# Fitting an antibody to a SiaC family protein

The binder covers a mostly helical surface, mixing charged and nonpolar side chains, on a SiaC family regulatory phosphoprotein domain-containing protein from Magnetospira sp.

Target sequence: MDHRSGEQDAMDPLRIAATKNTPEVTFDFAANRFALCGKSYPEDARSFYDPLLEKLHRHFEPSNSGDVVFDIDLTVFDSSTTRVLADLFEVLDVAGARGMTVALHWACGKGDEDLKEKGVTLAEEMTFANFTLRRKEDSAPQDGA

Starting antibody Fv: VH: QVQLQESGPGLVAPSQSLSITCTVSGFSLSSNSVNWVRQPPGKGLEWLGMILSDGSTSYNSALKSRLSISKDNSKSQVFLKMNSLHTDDTARYYCARLGFIGMNYWGQGTTVTVSS VL: DIVLTQSPASLSASVGETVTITCRASGNIRLVLAWYQQKQGKSPQLLVYYASYLADGVPSRFSGSGSGTQYSLKINSLQPDDFGSYYCQHFRKNTITFGGGTKLEIK

Here is the predicted structure of the unmutated complex.
């Protein structure tokens, strides 16, 4: 049976350290846990994000029936990142439509209504994946430091 | 290795029903969807419908009243039934797996001719 | 229902030329669009998925682009093996539609 293909069942974990302009990426394919954290103002959003989307496409292609958790904790991001996030939301919704249980968490600080509305707008047409706001309750204070 | 193979009647008379079986291997019907697509001679591809992993179905709205898709997970078989055949239903009928990235695996198709 | 309109319906080109085929959607399909090649007497084969990603084994002379309702398939430096029919398809949610097709004939 195809399910016994050793380590070929999942890609190695992917970790990319945050930079001034790009978020930290933590993709654990074996656990189906994925995270973006930080700021996103990449000089070329497609160069940064397309390889990540392609890895997700390959990971989801075998039509796994597992549970997926995707955490998005972006404190500031530009319009090019917004377009990529819309693509990502559609990728996650397709995964849900194909039978996976998909939890998409959108982190925003208490009282940050602008960030909240951006997430809600991105998820407006989401049907199969489960979008949830995650308020950062007693997280570090929101200062420019 | 993913494979799909269609088996159908070849020749069918107008007003009768069409039944085609898609036998799959290399993947599970309990975690994958299968689609039916037809192609009349010299014409384009027409999606007929699909059956999802959970057994729910979706159909081309123009043909919905005449179509029924079902499956047997334990036999790895998907079934297409089309009622009230007309000569315009003459086509090559394909089954295809709809994966995350699209229809990446197709059967070779089976030709059905509707003729008196 | 989303309708996909391909143009041109038919196209003749010489080996070595570059051609572009377009697919216009009647509504926003959010990049959930694939392109297929079908050679005479064969089953369709996936070329491009999510508008711009090449399927495994597809030569880099093929490329897809677009967003919203406007999508294109470009074939650089046509080879004899590229003739046949090309179809766009959306597969967003549970609704599937193929474009009408583009027949590519080699001069």
């Amino acid at each position: 049976m195809d399910h016994r293909s050793g380590e070929q069942d999942a890609m190695d974990p992917l970790r990319i350290a945050a930079t001034k302009n790009t978020p930290e990426v933590t993709f654990d394919f074996a656990a189906n846990r994925f995270a973006l954290c930080g700021k996103s103002y990449p000089e070329d959003a497609r160069s940064f994000y397309d390889p990540l989307l392609e890895k997700l496409h390959r990971h989801f292609e075998p039509s796994n029936s597992g549970d997926v958790v995707f955490d998005i904790d972006l404190t500031v991001f530009d319009s090019s990142t917004t377009r990529v996030l819309a693509d990502l939301f559609e990728v996650l919704d397709v995964a849900g439509a194909r039978g996976m249980t998909v939890a998409l968490h959108w982190a925003c600080g208490k009282g940050d209504e602008d960030l909240k509305e951006k997430g809600v707008t991105l998820a407006e047409e989401m049907t199969f994946a489960n979008f949830t706001l995650r308020r950062k309750e007693d997280s570090a204070p929101q200062d420019g430091a | 290795q993913v494979q799909l193979q269609e088996s159908g009647p070849g020749l069918v008379a107008p007003s009768q029903s069409l039944s085609i079986t898609c036998t799959v291997s290399g993947f599970s019907l309990s975690s994958n969807s299968v689609n039916w697509v037809r192609q009349p001679p010299g014409k384009g591809l027409e999606w007929l419908g699909m059956i999802l992993s959970d057994g729910s179905t979706s159909y081309n709205s123009a043909l919905k009243s005449r179509l029924s898709i079902s499956k047997d997970n334990s036999k790895s078989q998907v079934f297409l039934k089309m009622n009230s055949l007309h000569t315009d239903d003459t086509a090559r009928y394909y089954c295809a797996r709809l994966g995350f990235i699209g229809m990446n695996y197709w059967g070779q198709g089976t030709t059905v001719t509707v003729s008196s | 229902d989303i309708v996909l309109t391909q143009s041109p319906a038919s196209l003749s080109a010489s080996v070595g030329e570059t051609v572009t085929i377009t697919c216009r959607a009647s509504g926003n399909i959010r990049l959930v669009l694939a392109w297929y090649q079908q050679k005479q007497g064969k089953s369709p084969q996936l070329l491009v998925y999510y508008a711009s990603y090449l399927a495994d084994g597809v030569p880099s002379r093929f490329s897809g682009s677009g967003s919203g309702t406007q999508y294109s398939l470009k074939i650089n430096s046509l080879q004899p093996d590229d003739f046949g029919s090309y179809y766009c398809q959306h597969f967003r949610k549970n609704t599937i539609t193929f474009g009408g097709g583009t027949k590519l004939e080699i001069k």

All structures and binding effects here are computed predictions, not laboratory measurements. Numbering is sequential along each chain; antibody residues are marked heavy or light, and the rest are the target's. Each mutant is compared with the parent sequence, the best design so far.

## 1. Heavy 98 and 100

Problem: What do proline in place of heavy Leu98 and aspartate in place of heavy Phe100 do?

Solution: The mutant ranks far lower, with no reliable pose. In the parent's CDR-H3, heavy Leu98 rests against Arg98, and heavy Phe100 fills a patch formed by His57, Phe60, Val91, Val94 and Ala95. Burying a charge there is probably costly, and proline may distort the loop.

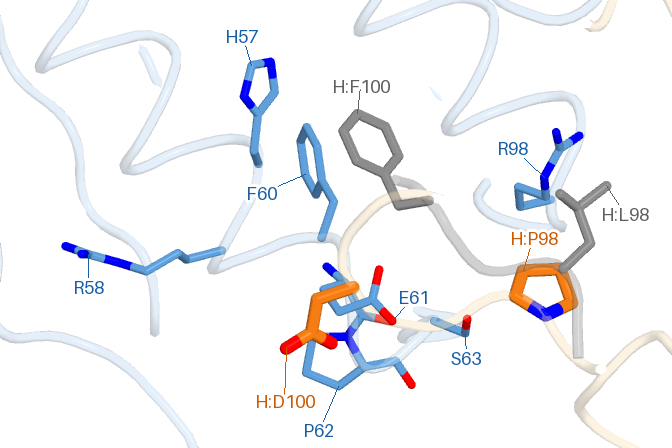
Heavy Pro98 and Asp100 overlaid on the parent's pose near His57, Phe60 and Arg98, with old side chains gray, new ones orange and target residues blue. These views use one predicted model apiece and draw its polar contacts as dashes; the discussion ignores those that don't recur across predictions.

## 2. Heavy 97 and light 31

Problem: How do leucine in place of heavy Arg97 and aspartate in place of light Leu31 fare?

Solution: They score far below the parent and leave the pose uncertain. Leucine cannot keep heavy Arg97's salt bridge to Glu61. Light Leu31, in CDR-L1, grazes Asp87, which could repel an aspartate.

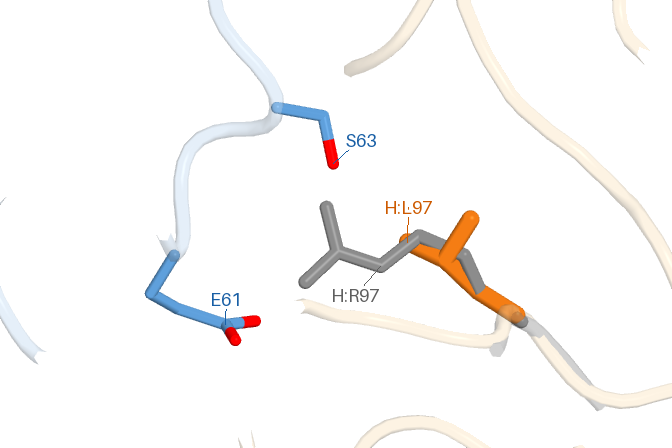
Heavy Leu97 overlaid on the parent's pose, with Glu61 and Ser63.

## 3. Heavy 100 and light 30

Problem: What follows from threonine in place of heavy Phe100 and asparagine in place of light Arg30?

Solution: This mutant ranks far lower and has no dependable pose. Threonine is probably too small for the nonpolar patch, while neutral asparagine gives up light Arg30's salt bridges to Glu90 and Glu125.

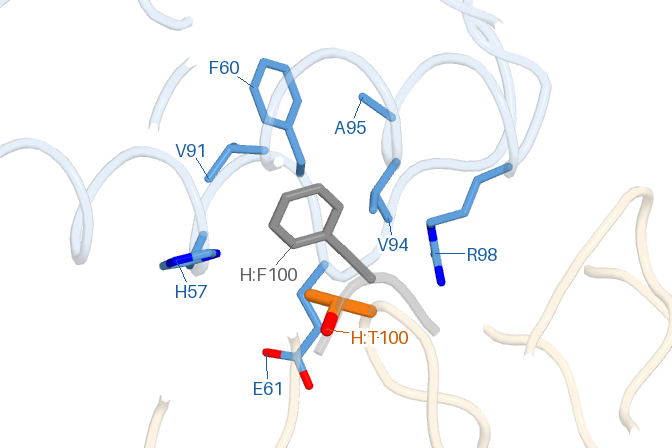
Heavy Thr100 with His57, Phe60, Val91 and Val94.

## 4. Heavy 26 and light 92

Problem: What about alanine in place of heavy Gly26 and tyrosine in place of light Arg92?

Solution: The pair scores far below the parent, without a trustworthy pose. Light Arg92, in CDR-L3, pairs with Glu90 and Glu125, so losing its charge is a plausible cause. Heavy Gly26 makes no lasting contact, though alanine could strain CDR-H1.

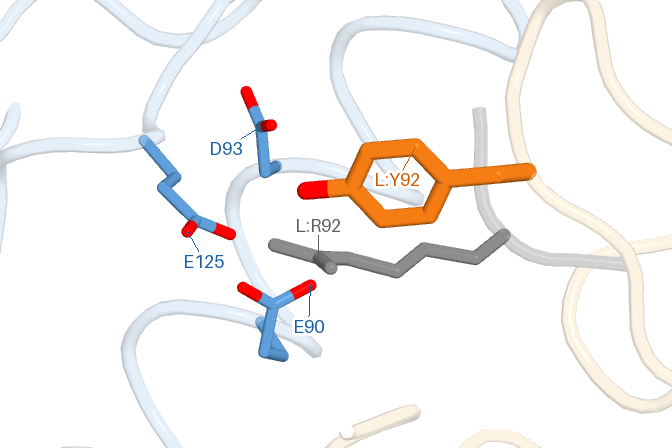
Light Tyr92 overlaid on the parent's pose, with Glu90, Asp93 and Glu125.

## 5. Light 31 and 53

Problem: What happens with arginine in place of light Leu31 and phenylalanine in place of light Tyr53?

Solution: The mutant ranks far higher, and both substitutions carry forward. Light Arg31 reaches Asp50 to form a salt bridge, despite lying against the like-charged Arg46. In CDR-L2, light Phe53 gives up tyrosine's hydrogen bond to Asp50 and its His57 contact, lying instead along Asp50, Leu53 and Glu54. Asp50 thus trades a neutral partner for a charged one, which may outweigh lost bonds from CDR-L3 to Arg98 and Glu125.

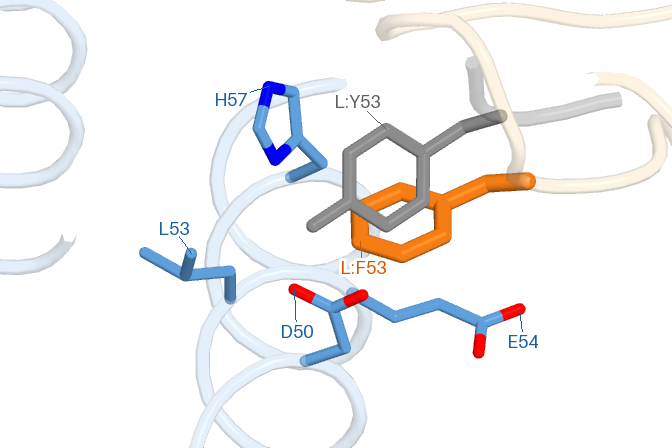
Light Phe53 with Asp50, Leu53, Glu54 and His57.

## 6. Heavy 98 and light 31

Problem: How does the new parent take alanine in place of heavy Leu98 and glutamate in place of light Arg31?

Solution: The result scores far below it, and the pose is unresolved. Glutamate puts negative charge near Asp50 and Asp87, which nearby Arg46 may not offset. Alanine also shortens the side chain that meets Arg98.

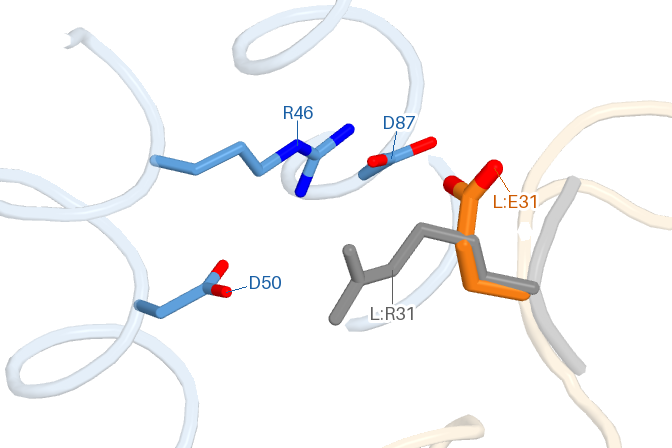
Light Glu31 overlaid on the parent's pose, with Arg46, Asp50 and Asp87.

## 7. Heavy 104 and light 31

Problem: What comes of phenylalanine in place of heavy Asn104 and histidine in place of light Arg31?

Solution: The mutant ranks far lower. Heavy Asn104's hydrogen bond to Glu61 disappears, and light His31 hydrogen-bonds to Asp87 instead of pairing with Asp50. The pose shifts, costing CDR-H3 contacts with Arg98 and Val94 and bringing heavy Arg97 near Arg98, a likely repulsion.

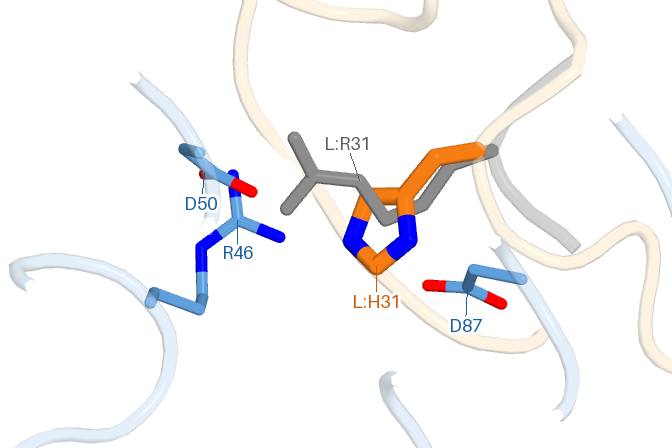
Light His31 with Arg46, Asp50 and Asp87.

## 8. Heavy 100 and light 31

Problem: What is the effect of isoleucine in place of heavy Phe100 and aspartate in place of light Arg31?

Solution: This combination scores far below the parent, with no credible pose. Isoleucine is nonpolar but may not fill the ring's space, and aspartate reverses the charge facing Asp50. Either could be responsible.

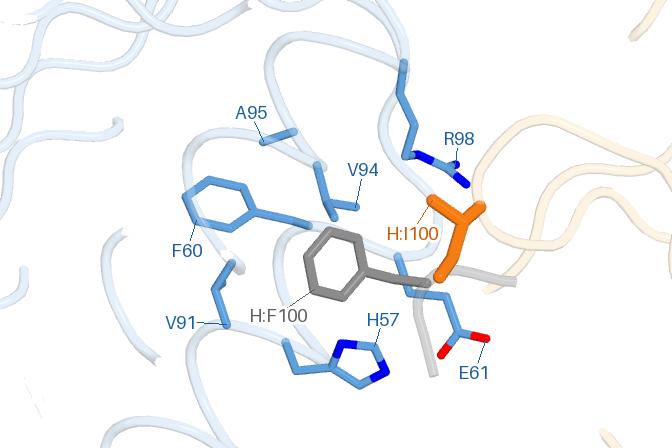
Heavy Ile100 with His57, Phe60, Val91 and Val94.

## 9. Light 31 and 53

Problem: Where do threonine in place of light Arg31 and tyrosine in place of light Phe53 leave the design?

Solution: It ranks far lower. Light Thr31 only brushes Asp87, and light Tyr53 regains its hydrogen bond to Asp50. This resembles the starting arrangement, suggesting that the hydroxyl cannot make up for the salt bridge.

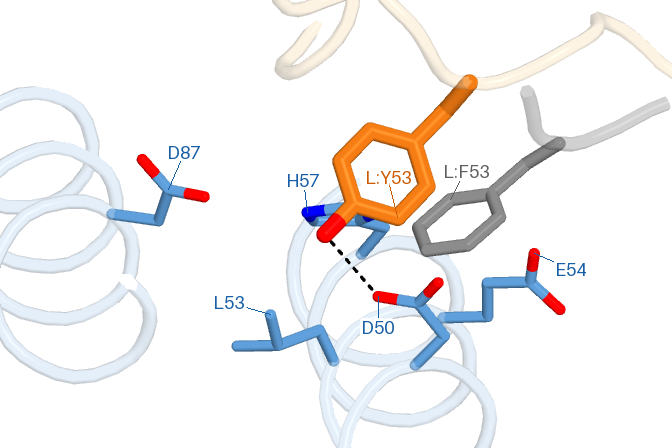
Light Tyr53 with Asp50, Leu53, Glu54 and His57.

## 10. Heavy 104 and light 53

Problem: How do glycine in place of heavy Asn104 and tyrosine in place of light Phe53 compare?

Solution: The mutant scores below the parent. Light Tyr53 keeps the ring's packing and adds His57 and a hydrogen bond to Asp50, so heavy Asn104's lost bond to Glu61 may explain the drop. The decline is milder than in mutant 9, hinting that retaining light Arg31 matters.

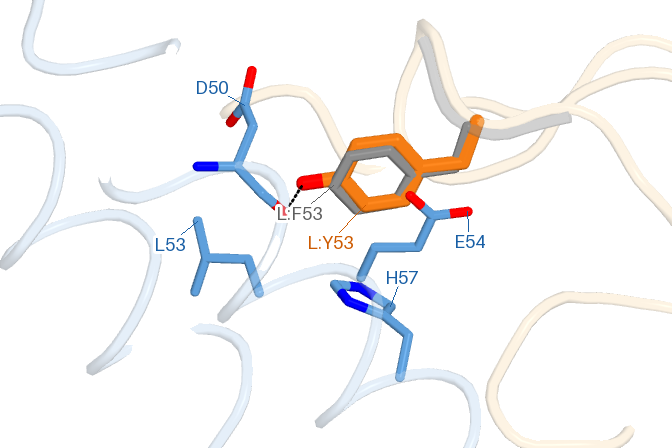
Light Tyr53 alongside Asp50, Leu53, Glu54 and His57.

## 11. Heavy 101 and light 30

Problem: What results from leucine in place of heavy Ile101 and phenylalanine in place of light Arg30?

Solution: The design ranks far lower. Heavy Leu101 keeps His57 but loses Glu61. Light Phe30 settles against Ala86, removing a charge that only skims Ala86, Asp87 and Glu90 in this parent. Light Arg92 even regains its salt bridge to Glu125, so the contacts leave the size of the drop unexplained.

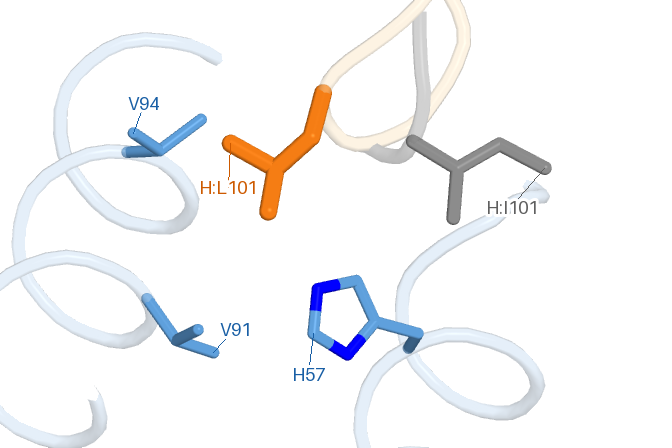
Heavy Leu101 with His57, Val91 and Val94, the parent overlaid on the mutant's pose.

## 12. Heavy 32 and light 50

Problem: What do tyrosine in place of heavy Asn32 and tryptophan in place of light Tyr50 bring?

Solution: This mutant ranks higher and becomes the parent sequence. Heavy Tyr32 lies against Glu61 and Pro62, whereas asparagine hardly reaches Ser63. Light Trp50 keeps His57 and trades a hydrogen bond to Asp87 for packing against Glu90, Val91 and Val94. Backbone hydrogen bonds form from heavy Ser31 to Ser63 and heavy Phe100 to Glu61. Broader packing and these bonds probably outweigh the loss of light Arg31's salt bridge to Asp50.

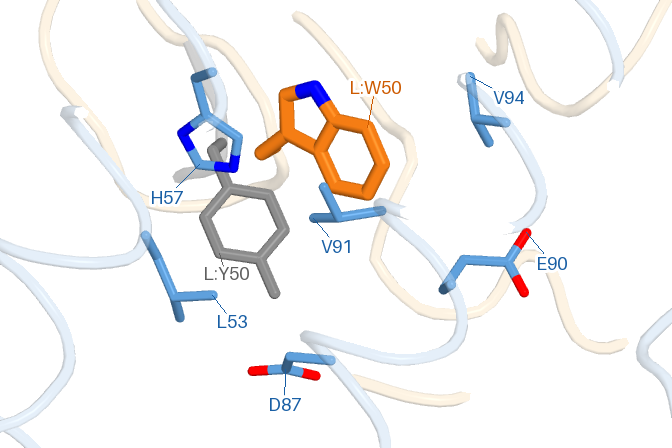
Light Trp50 with His57, Asp87, Glu90, Val91 and Val94.

## 13. Heavy 32 and 99

Problem: How do arginine in place of heavy Tyr32 and tryptophan in place of heavy Gly99 perform?

Solution: They score far below the parent. Heavy Arg32 hydrogen-bonds to Pro62's backbone and heavy Trp99 to Glu61, but heavy Gly99's backbone bond to Arg98 goes, as do backbone bonds to Ser63 and Glu61. Tryptophan's bulk may keep CDR-H3 from seating closely.

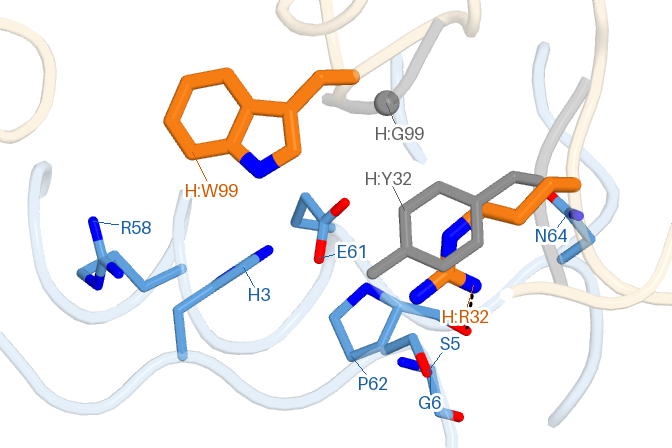
Heavy Arg32 and Trp99 with Arg58, Glu61, Pro62 and Asn64.

## 14. Heavy 32 and light 93

Problem: What changes with valine in place of heavy Tyr32 and arginine in place of light Lys93?

Solution: The mutant ranks about level, so the parent stays. Light Arg93 keeps its contact with Phe128 and adds salt bridges to Glu90 and Asp93. Heavy Val32 touches Pro62 but not Glu61, and backbone bonds to Ser63 and Glu61 are lost. Gains and losses may cancel.

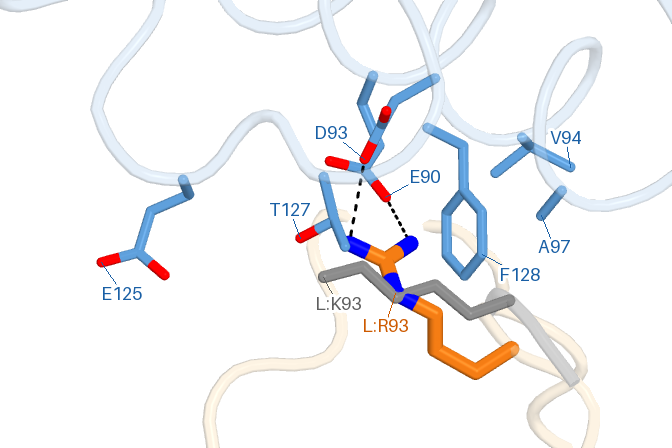
Light Arg93 with Glu90, Asp93 and Phe128.

## What this target asks of a binder

Mutant 12 is the best overall and ranks far above the start, carrying heavy Tyr32 and light Arg31, Trp50 and Phe53.

Its sequence: VH: QVQLQESGPGLVAPSQSLSITCTVSGFSLSSYSVNWVRQPPGKGLEWLGMILSDGSTSYNSALKSRLSISKDNSKSQVFLKMNSLHTDDTARYYCARLGFIGMNYWGQGTTVTVSS VL: DIVLTQSPASLSASVGETVTITCRASGNIRRVLAWYQQKQGKSPQLLVYWASFLADGVPSRFSGSGSGTQYSLKINSLQPDDFGSYYCQHFRKNTITFGGGTKLEIK

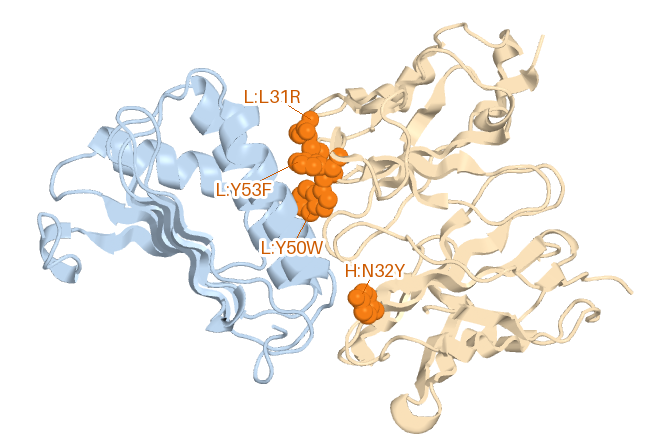
The whole final complex, target pale blue and binder pale orange, with side chains that differ from the start as orange spheres.

Because the substitutions come in pairs, lessons about single positions are inferences. The predictions favor an aromatic core: heavy Phe100 and light Trp50 against His57, Val91 and Val94, flanked by light Phe53 on Leu53 and heavy Tyr32 on Pro62.

Around that core, they favor positive side chains facing the target's acids: heavy Arg97 at Glu61, light Arg30 and Arg92 at Glu90, and light Arg31, which finally pairs with Asp87. Heavy Asn104 and Ile101 also hold Glu61, while heavy Gly99 bonds to Arg98 through its backbone.

The modelled results argue against smaller or polar residues at heavy 100, bulk at heavy 99, acids at light 31, and removing those arginines.